# Substitutions in a nanobody modeled against a DUF211 protein

The starting design is a 112-residue nanobody that settles into no well-defined position on its target, a DUF211 domain-containing protein from Thermoprotei. The structures and the effects on binding are all computational predictions, and none has been measured by experiment.

Target: MIKRLVLDVLIPIKGPSIVDIAENLSRVKGVNAVNITVKEVDVETQNIIVVIEGENIDFGETRVLIEELGGVIHSVDQVVAGKKIVEVPREIYEEL

Starting design: EVQLVESGGGLVQAGGSLRLSCVASGIIVEDSALAWYRQPPGNERDWVATIGSKKTFYADSVKGRFTVSRDNAKNTLYLQMNSLEPEDTATYYCWDQRNKIWGQGTLVTVSS

Residues are numbered sequentially along each chain, without an antibody numbering scheme. Each variant carries substitutions in the nanobody and is compared with the incumbent, the best design up to that point.

## 1. Positions 54 and 57

Changing lysine 54 to glutamate and phenylalanine 57 to asparagine, both in CDR2, is expected to give a weaker binder. The pair reverses a charge and removes an aromatic ring, but neither design docks reliably, so contacts cannot explain the decline.

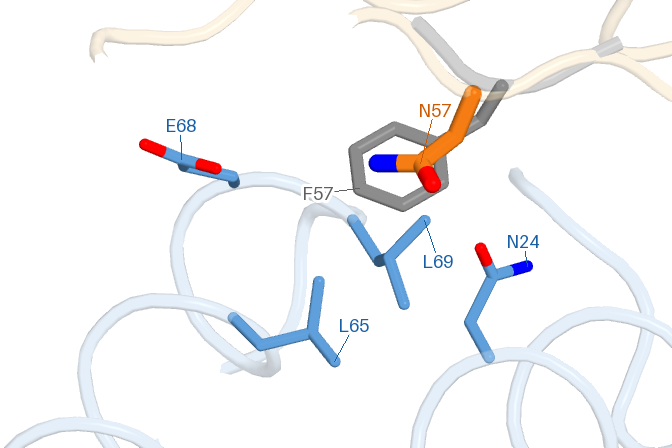
Phenylalanine 57 to asparagine, with the old side chain gray, the new one orange, and target Asn24, Leu65, Glu68 and Leu69 blue. These views use one predicted model apiece and draw its polar contacts as dashes; only those that persist from model to model count as bonds in the text.

## 2. Position 53

With serine 53 to lysine, predicted affinity falls. A small CDR2 hydroxyl gives way to a long, positive side chain. The placement remains uncertain, leaving the cause open.

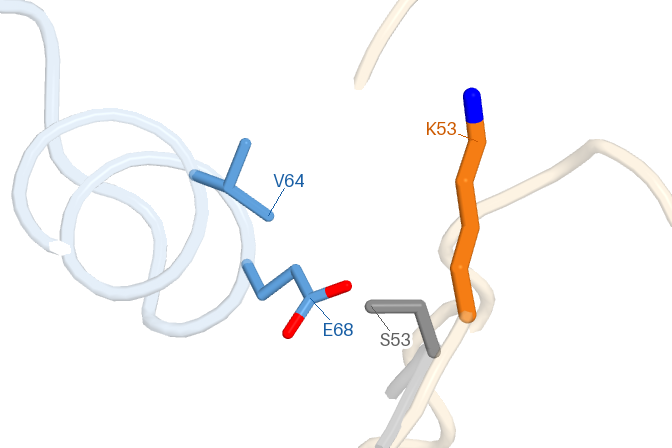
Serine 53 to lysine, with target Val64 and Glu68.

## 3. Position 52

Glycine 52 to aspartate is expected to hurt. It adds negative charge and restricts the CDR2 backbone, though without a dependable pose neither effect can be blamed.

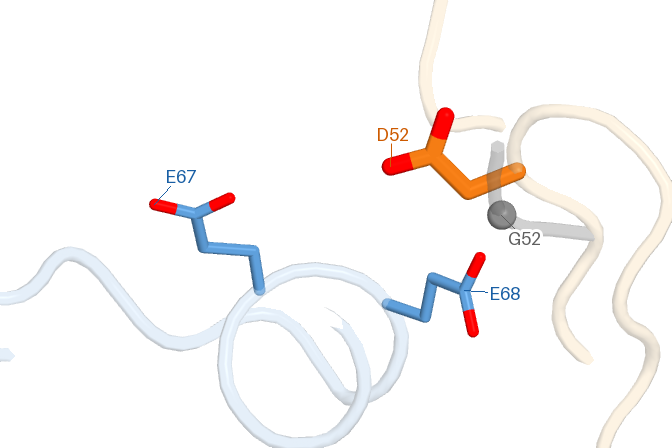
Glycine 52 to aspartate, with the old binder laid onto the new pose, and target Glu67 and Glu68.

## 4. Positions 57 and 58

Phenylalanine 57 to histidine, together with tyrosine 58 to valine, is expected to reduce affinity. Both CDR2 side chains shrink, and the model still offers no trustworthy contacts to interpret.

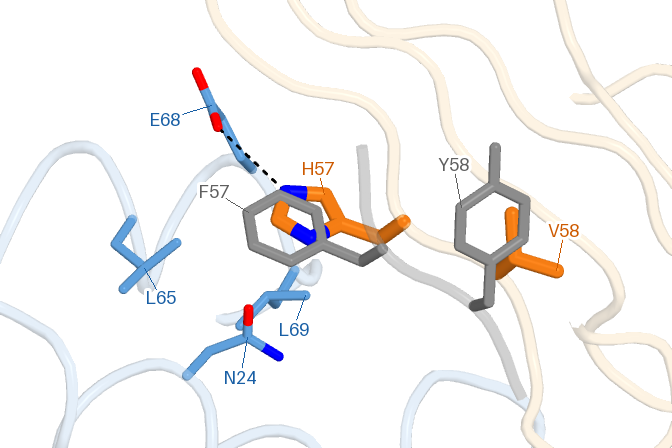
Phenylalanine 57 to histidine and tyrosine 58 to valine, with target Asn24, Leu65, Glu68 and Leu69.

## 5. Positions 52 and 55

Glycine 52 to asparagine and lysine 55 to proline leave predicted affinity about level. Both should stiffen CDR2, yet the nanobody's position stays unresolved, and the starting design remains the incumbent.

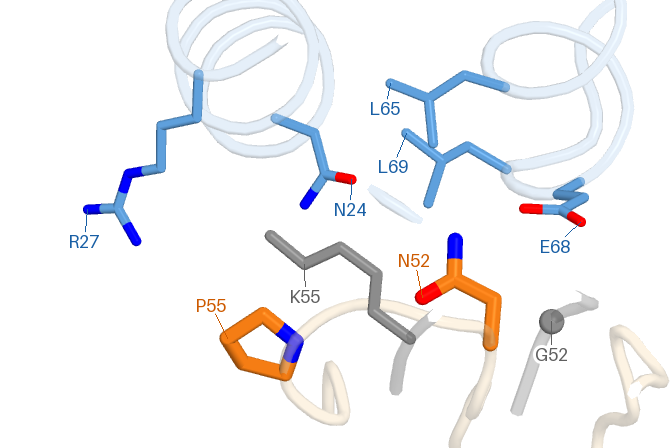
Glycine 52 to asparagine and lysine 55 to proline, with target Asn24, Arg27, Leu65, Glu68 and Leu69.

## 6. Positions 57 and 58

Combining phenylalanine 57 to tryptophan with tyrosine 58 to glutamine is expected to make little difference. A larger ring beside a polar neighbor yields no settled interface, and the pair is dropped.

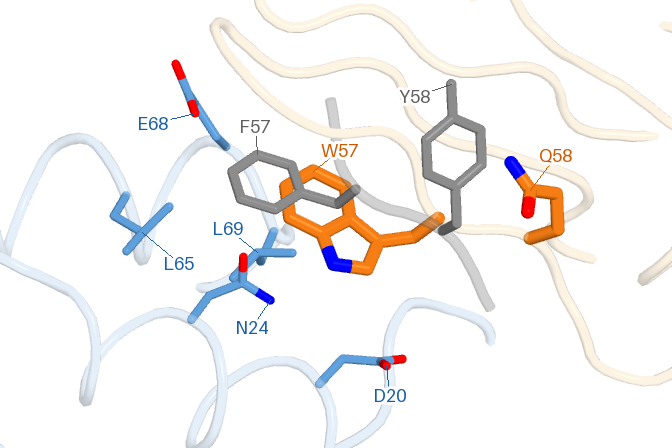
Phenylalanine 57 to tryptophan and tyrosine 58 to glutamine, with target Asp20, Asn24, Leu65, Glu68 and Leu69.

## 7. Position 57

Phenylalanine 57 to tyrosine is expected to make a far stronger binder, which becomes the incumbent. A defined interface now appears: Tyr57 rests against the target's helical residues Asn24, Leu65, Glu68 and Leu69, and hydrogen-bonds to Glu68. Since only a hydroxyl has been added, that bond plausibly fixes the ring in place on the leucines.

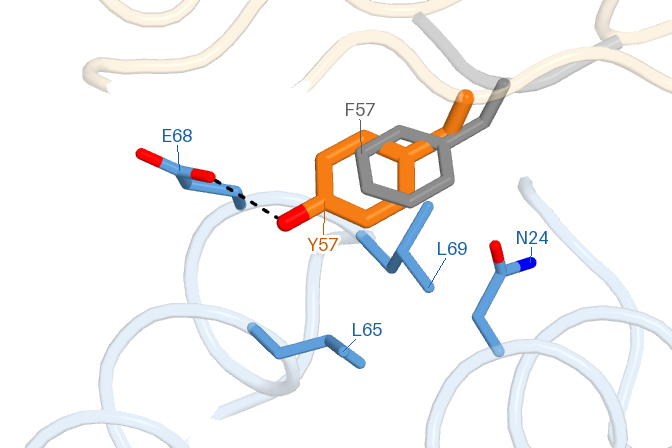
Phenylalanine 57 to tyrosine, with target Asn24, Leu65, Glu68 and Leu69.

## 8. Position 53

Predicted affinity falls with serine 53 to glycine. Ser53 hydrogen-bonds to target Glu68 through both backbone and side chain, whereas glycine keeps only the backbone bond, a likely reason for the loss.

Elsewhere, binder Trp47 loses its packing against target Gly15. Binder Asp60 leaves the like-charged target Asp20 and gains a salt bridge with target Arg27, which appears not to compensate.

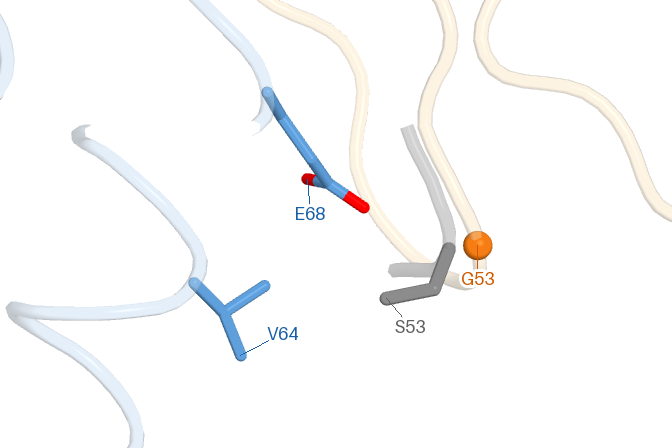
Serine 53 to glycine, with target Val64 and Glu68.

## 9. Positions 52 and 57

Glycine 52 to arginine with tyrosine 57 to glutamine is expected to reduce affinity sharply. The variant no longer docks reliably. Glutamine lacks the ring that covers the target's leucines, and arginine adds bulk where Gly52 just grazes target Glu68; either could be responsible.

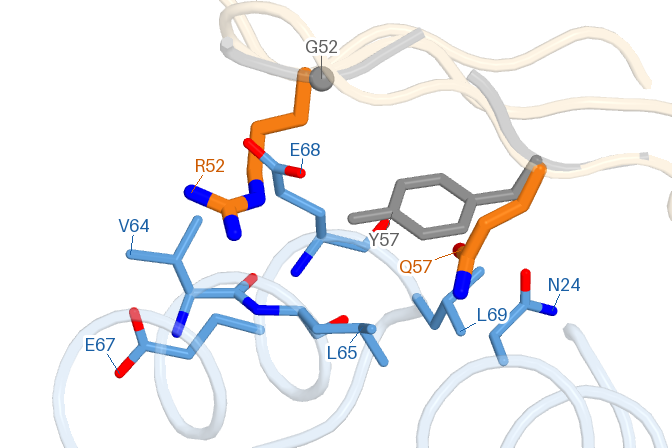
Tyrosine 57 to glutamine and glycine 52 to arginine, laid onto the earlier design's pose, with target Asn24, Val64, Leu65, Glu67, Glu68 and Leu69.

## 10. Positions 52 and 97

The variant carrying glycine 52 to alanine and glutamine 97 to alanine is expected to be a much weaker binder. Gln97, in CDR3, hydrogen-bonds to the backbone of target Glu67 and Glu68, which an alanine side chain cannot do. The new methyl at 52 may also crowd Glu68. The pose becomes uncertain, and the two effects cannot be separated.

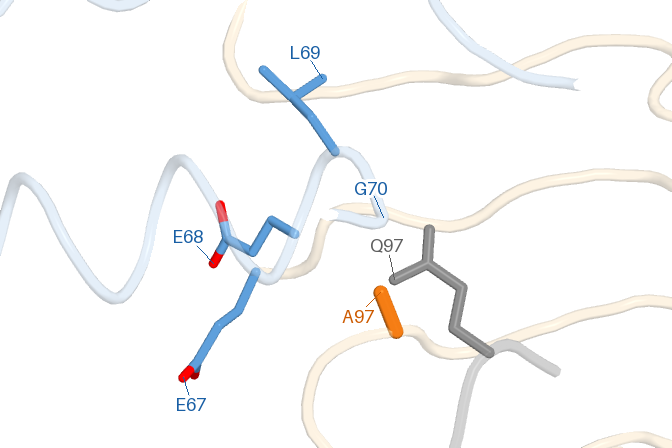
Glutamine 97 to alanine, with target Glu67, Glu68, Leu69 and Gly70.

## 11. Positions 33 and 50

Alanine 33 to isoleucine and threonine 50 to serine are together expected to enhance affinity, and both pass into the new incumbent. In CDR1, Ala33 only brushes target Glu68, while Ile33 packs against Glu67 and Glu68, whose carbon stems offer nonpolar surface. CDR2 residue 50 touches Glu68 lightly before and after. The added packing is a plausible explanation, but neither substitution is tested alone.

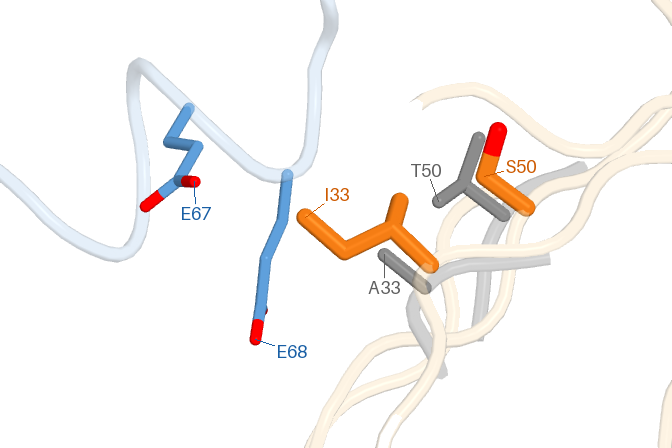
Alanine 33 to isoleucine and threonine 50 to serine, with target Glu67 and Glu68.

## 12. Position 57

Tyrosine 57 to arginine is expected to hurt badly. The defined pose disappears, along with Tyr57's packing and its hydrogen bond to target Glu68. Arginine could in principle pair with a glutamate, but a flexible, charged chain seems a poor replacement for a ring lying on leucines.

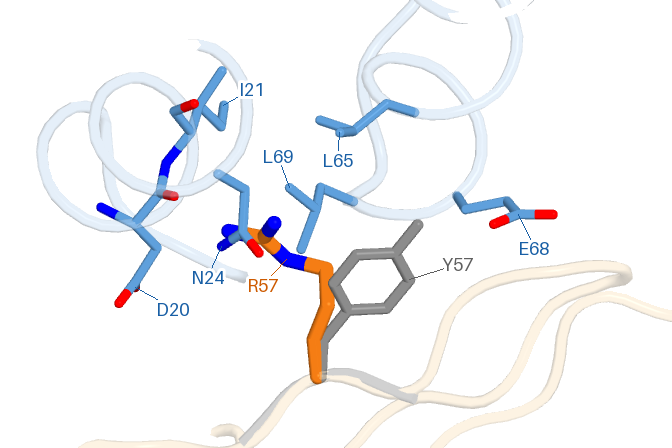
Tyrosine 57 to arginine, laid onto the earlier design's pose, with target Asp20, Ile21, Asn24, Leu65, Glu68 and Leu69.

## 13. Position 52

On changing glycine 52 to glutamate, predicted affinity falls steeply. Glycine's light contact with target Glu68 gives way to an unresolved interface. Charge repulsion may contribute, but the arginine and alanine variants also lose the pose, suggesting a need for space or backbone flexibility. The level result with asparagine comes from a design with no pose to lose.

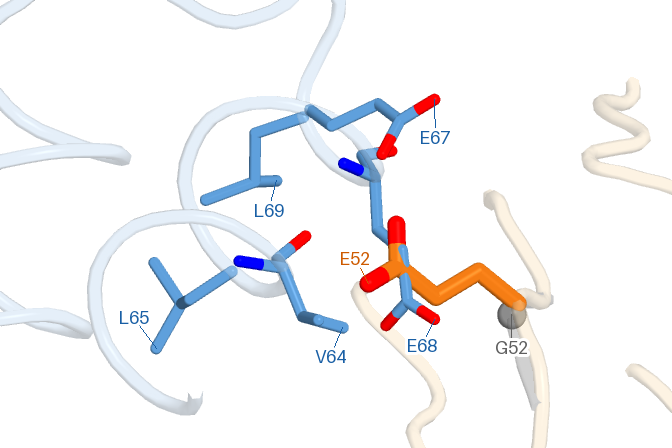
Glycine 52 to glutamate, laid onto the earlier design's pose, with target Val64, Leu65, Glu67, Glu68 and Leu69.

## 14. Positions 53 and 97

A weaker binder is expected from serine 53 to threonine with glutamine 97 to glutamate. Despite its hydroxyl, Thr53 retains only the backbone hydrogen bond to target Glu68. Glu97 lacks glutamine's amide donor, loses the bond to the target's Glu67 backbone and merely skims Gly70. Binder Glu44 also loses its salt bridge with target Lys14. Any of these losses may contribute.

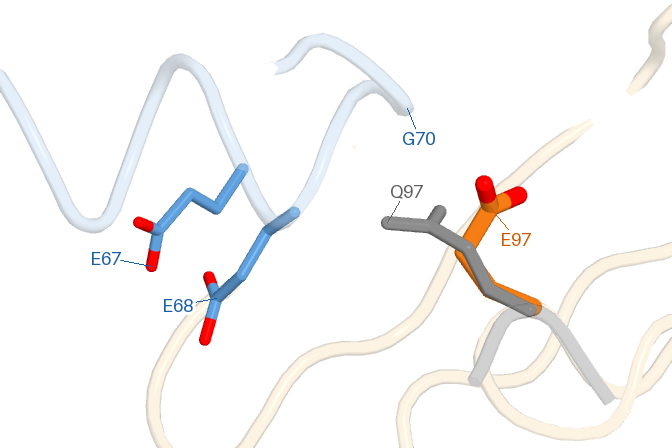
Glutamine 97 to glutamate, with target Glu67, Glu68 and Gly70.

## 15. Positions 50 and 57

Serine 50 to alanine, paired with tyrosine 57 to histidine, is expected to reduce affinity greatly. No reliable pose survives. Histidine may be too short and polar to reproduce tyrosine's contacts with the target's leucines and Glu68, though the loss of the Ser50 hydroxyl could also matter.

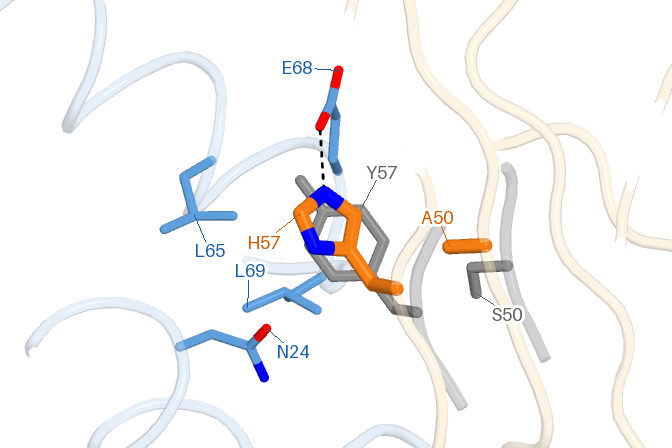
Tyrosine 57 to histidine and serine 50 to alanine, with target Asn24, Leu65, Glu68 and Leu69.

## 16. Position 50

Serine 50 to valine is expected to give a far weaker binder. The pose is lost, which serine's marginal contact with target Glu68 does not explain. Threonine is similar to valine in shape and supports a pose, so polarity may matter more than size here.

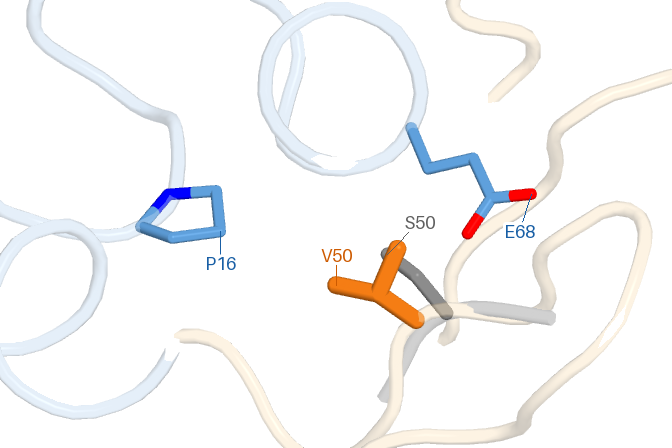
Serine 50 to valine, with target Pro16 and Glu68.

## 17. Position 55

With lysine 55 to arginine, predicted affinity rises, and the substitution is kept. In CDR2, Lys55 makes only glancing contact with target Glu61, Leu65 and Glu68. Arg55 forms a salt bridge with Glu61 and packs against Leu65. The charge is unchanged, so the gain probably reflects the reach and flat shape of the guanidinium group.

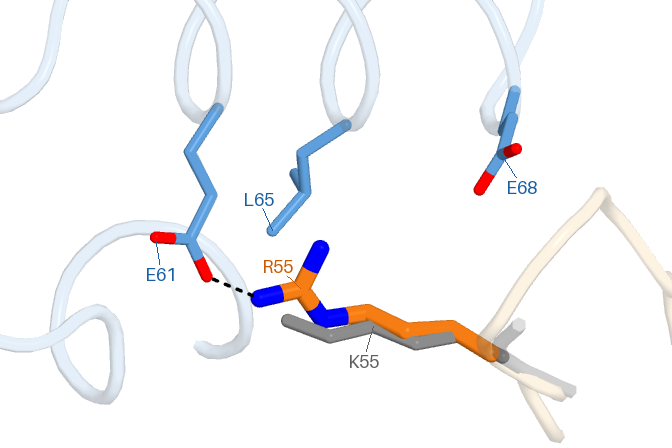
Lysine 55 to arginine, with target Glu61, Leu65 and Glu68.

## What the predictions favor

Variant 17 is the best design overall, carrying Ile33, Ser50, Arg55 and Tyr57. It has a well-defined modeled interface and is expected to bind far more strongly than the starting design.

Final design: EVQLVESGGGLVQAGGSLRLSCVASGIIVEDSILAWYRQPPGNERDWVASIGSKRTYYADSVKGRFTVSRDNAKNTLYLQMNSLEPEDTATYYCWDQRNKIWGQGTLVTVSS

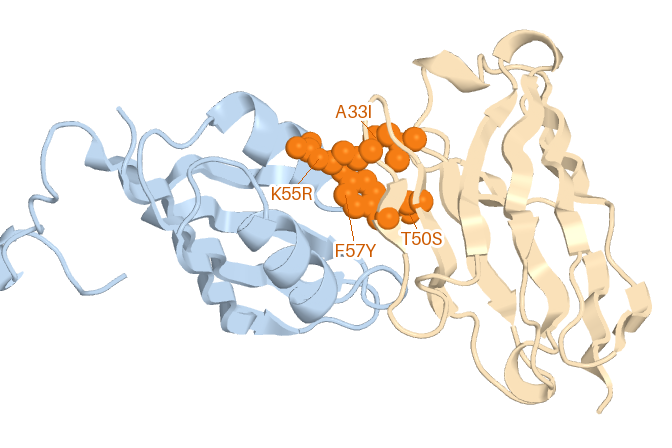
The final complex, with the target pale blue, the binder pale orange and side chains that differ from the start as orange spheres.

The modeled site is an acidic helical surface with exposed leucines, centered on target Glu68. There the predictions favor tyrosine at binder position 57, covering the leucines while bonding to Glu68, and serine at 53, which also bonds to Glu68. Arginine at 55 pairs with target Glu61, glutamine at 97 bonds to the Glu67 backbone, and isoleucine at 33 adds packing, although the evidence for 33 and 97 comes from paired substitutions.

The framework extends the interface. Binder Tyr37 and Trp47 lie against target Gly15, Trp47 also meets Pro16, Asp20 and Leu69, and binder Glu44 pairs with target Lys14. Binder Asp60 remains near target Asp20 and Glu23, a possible repulsion that no substitution addresses.

The predictions favor keeping glycine at 52 and a small hydroxyl side chain at 50. They argue against replacing Tyr57, giving up the hydrogen bonds of Ser53 or Gln97, or placing an acidic side chain beside the target's Glu67 and Glu68.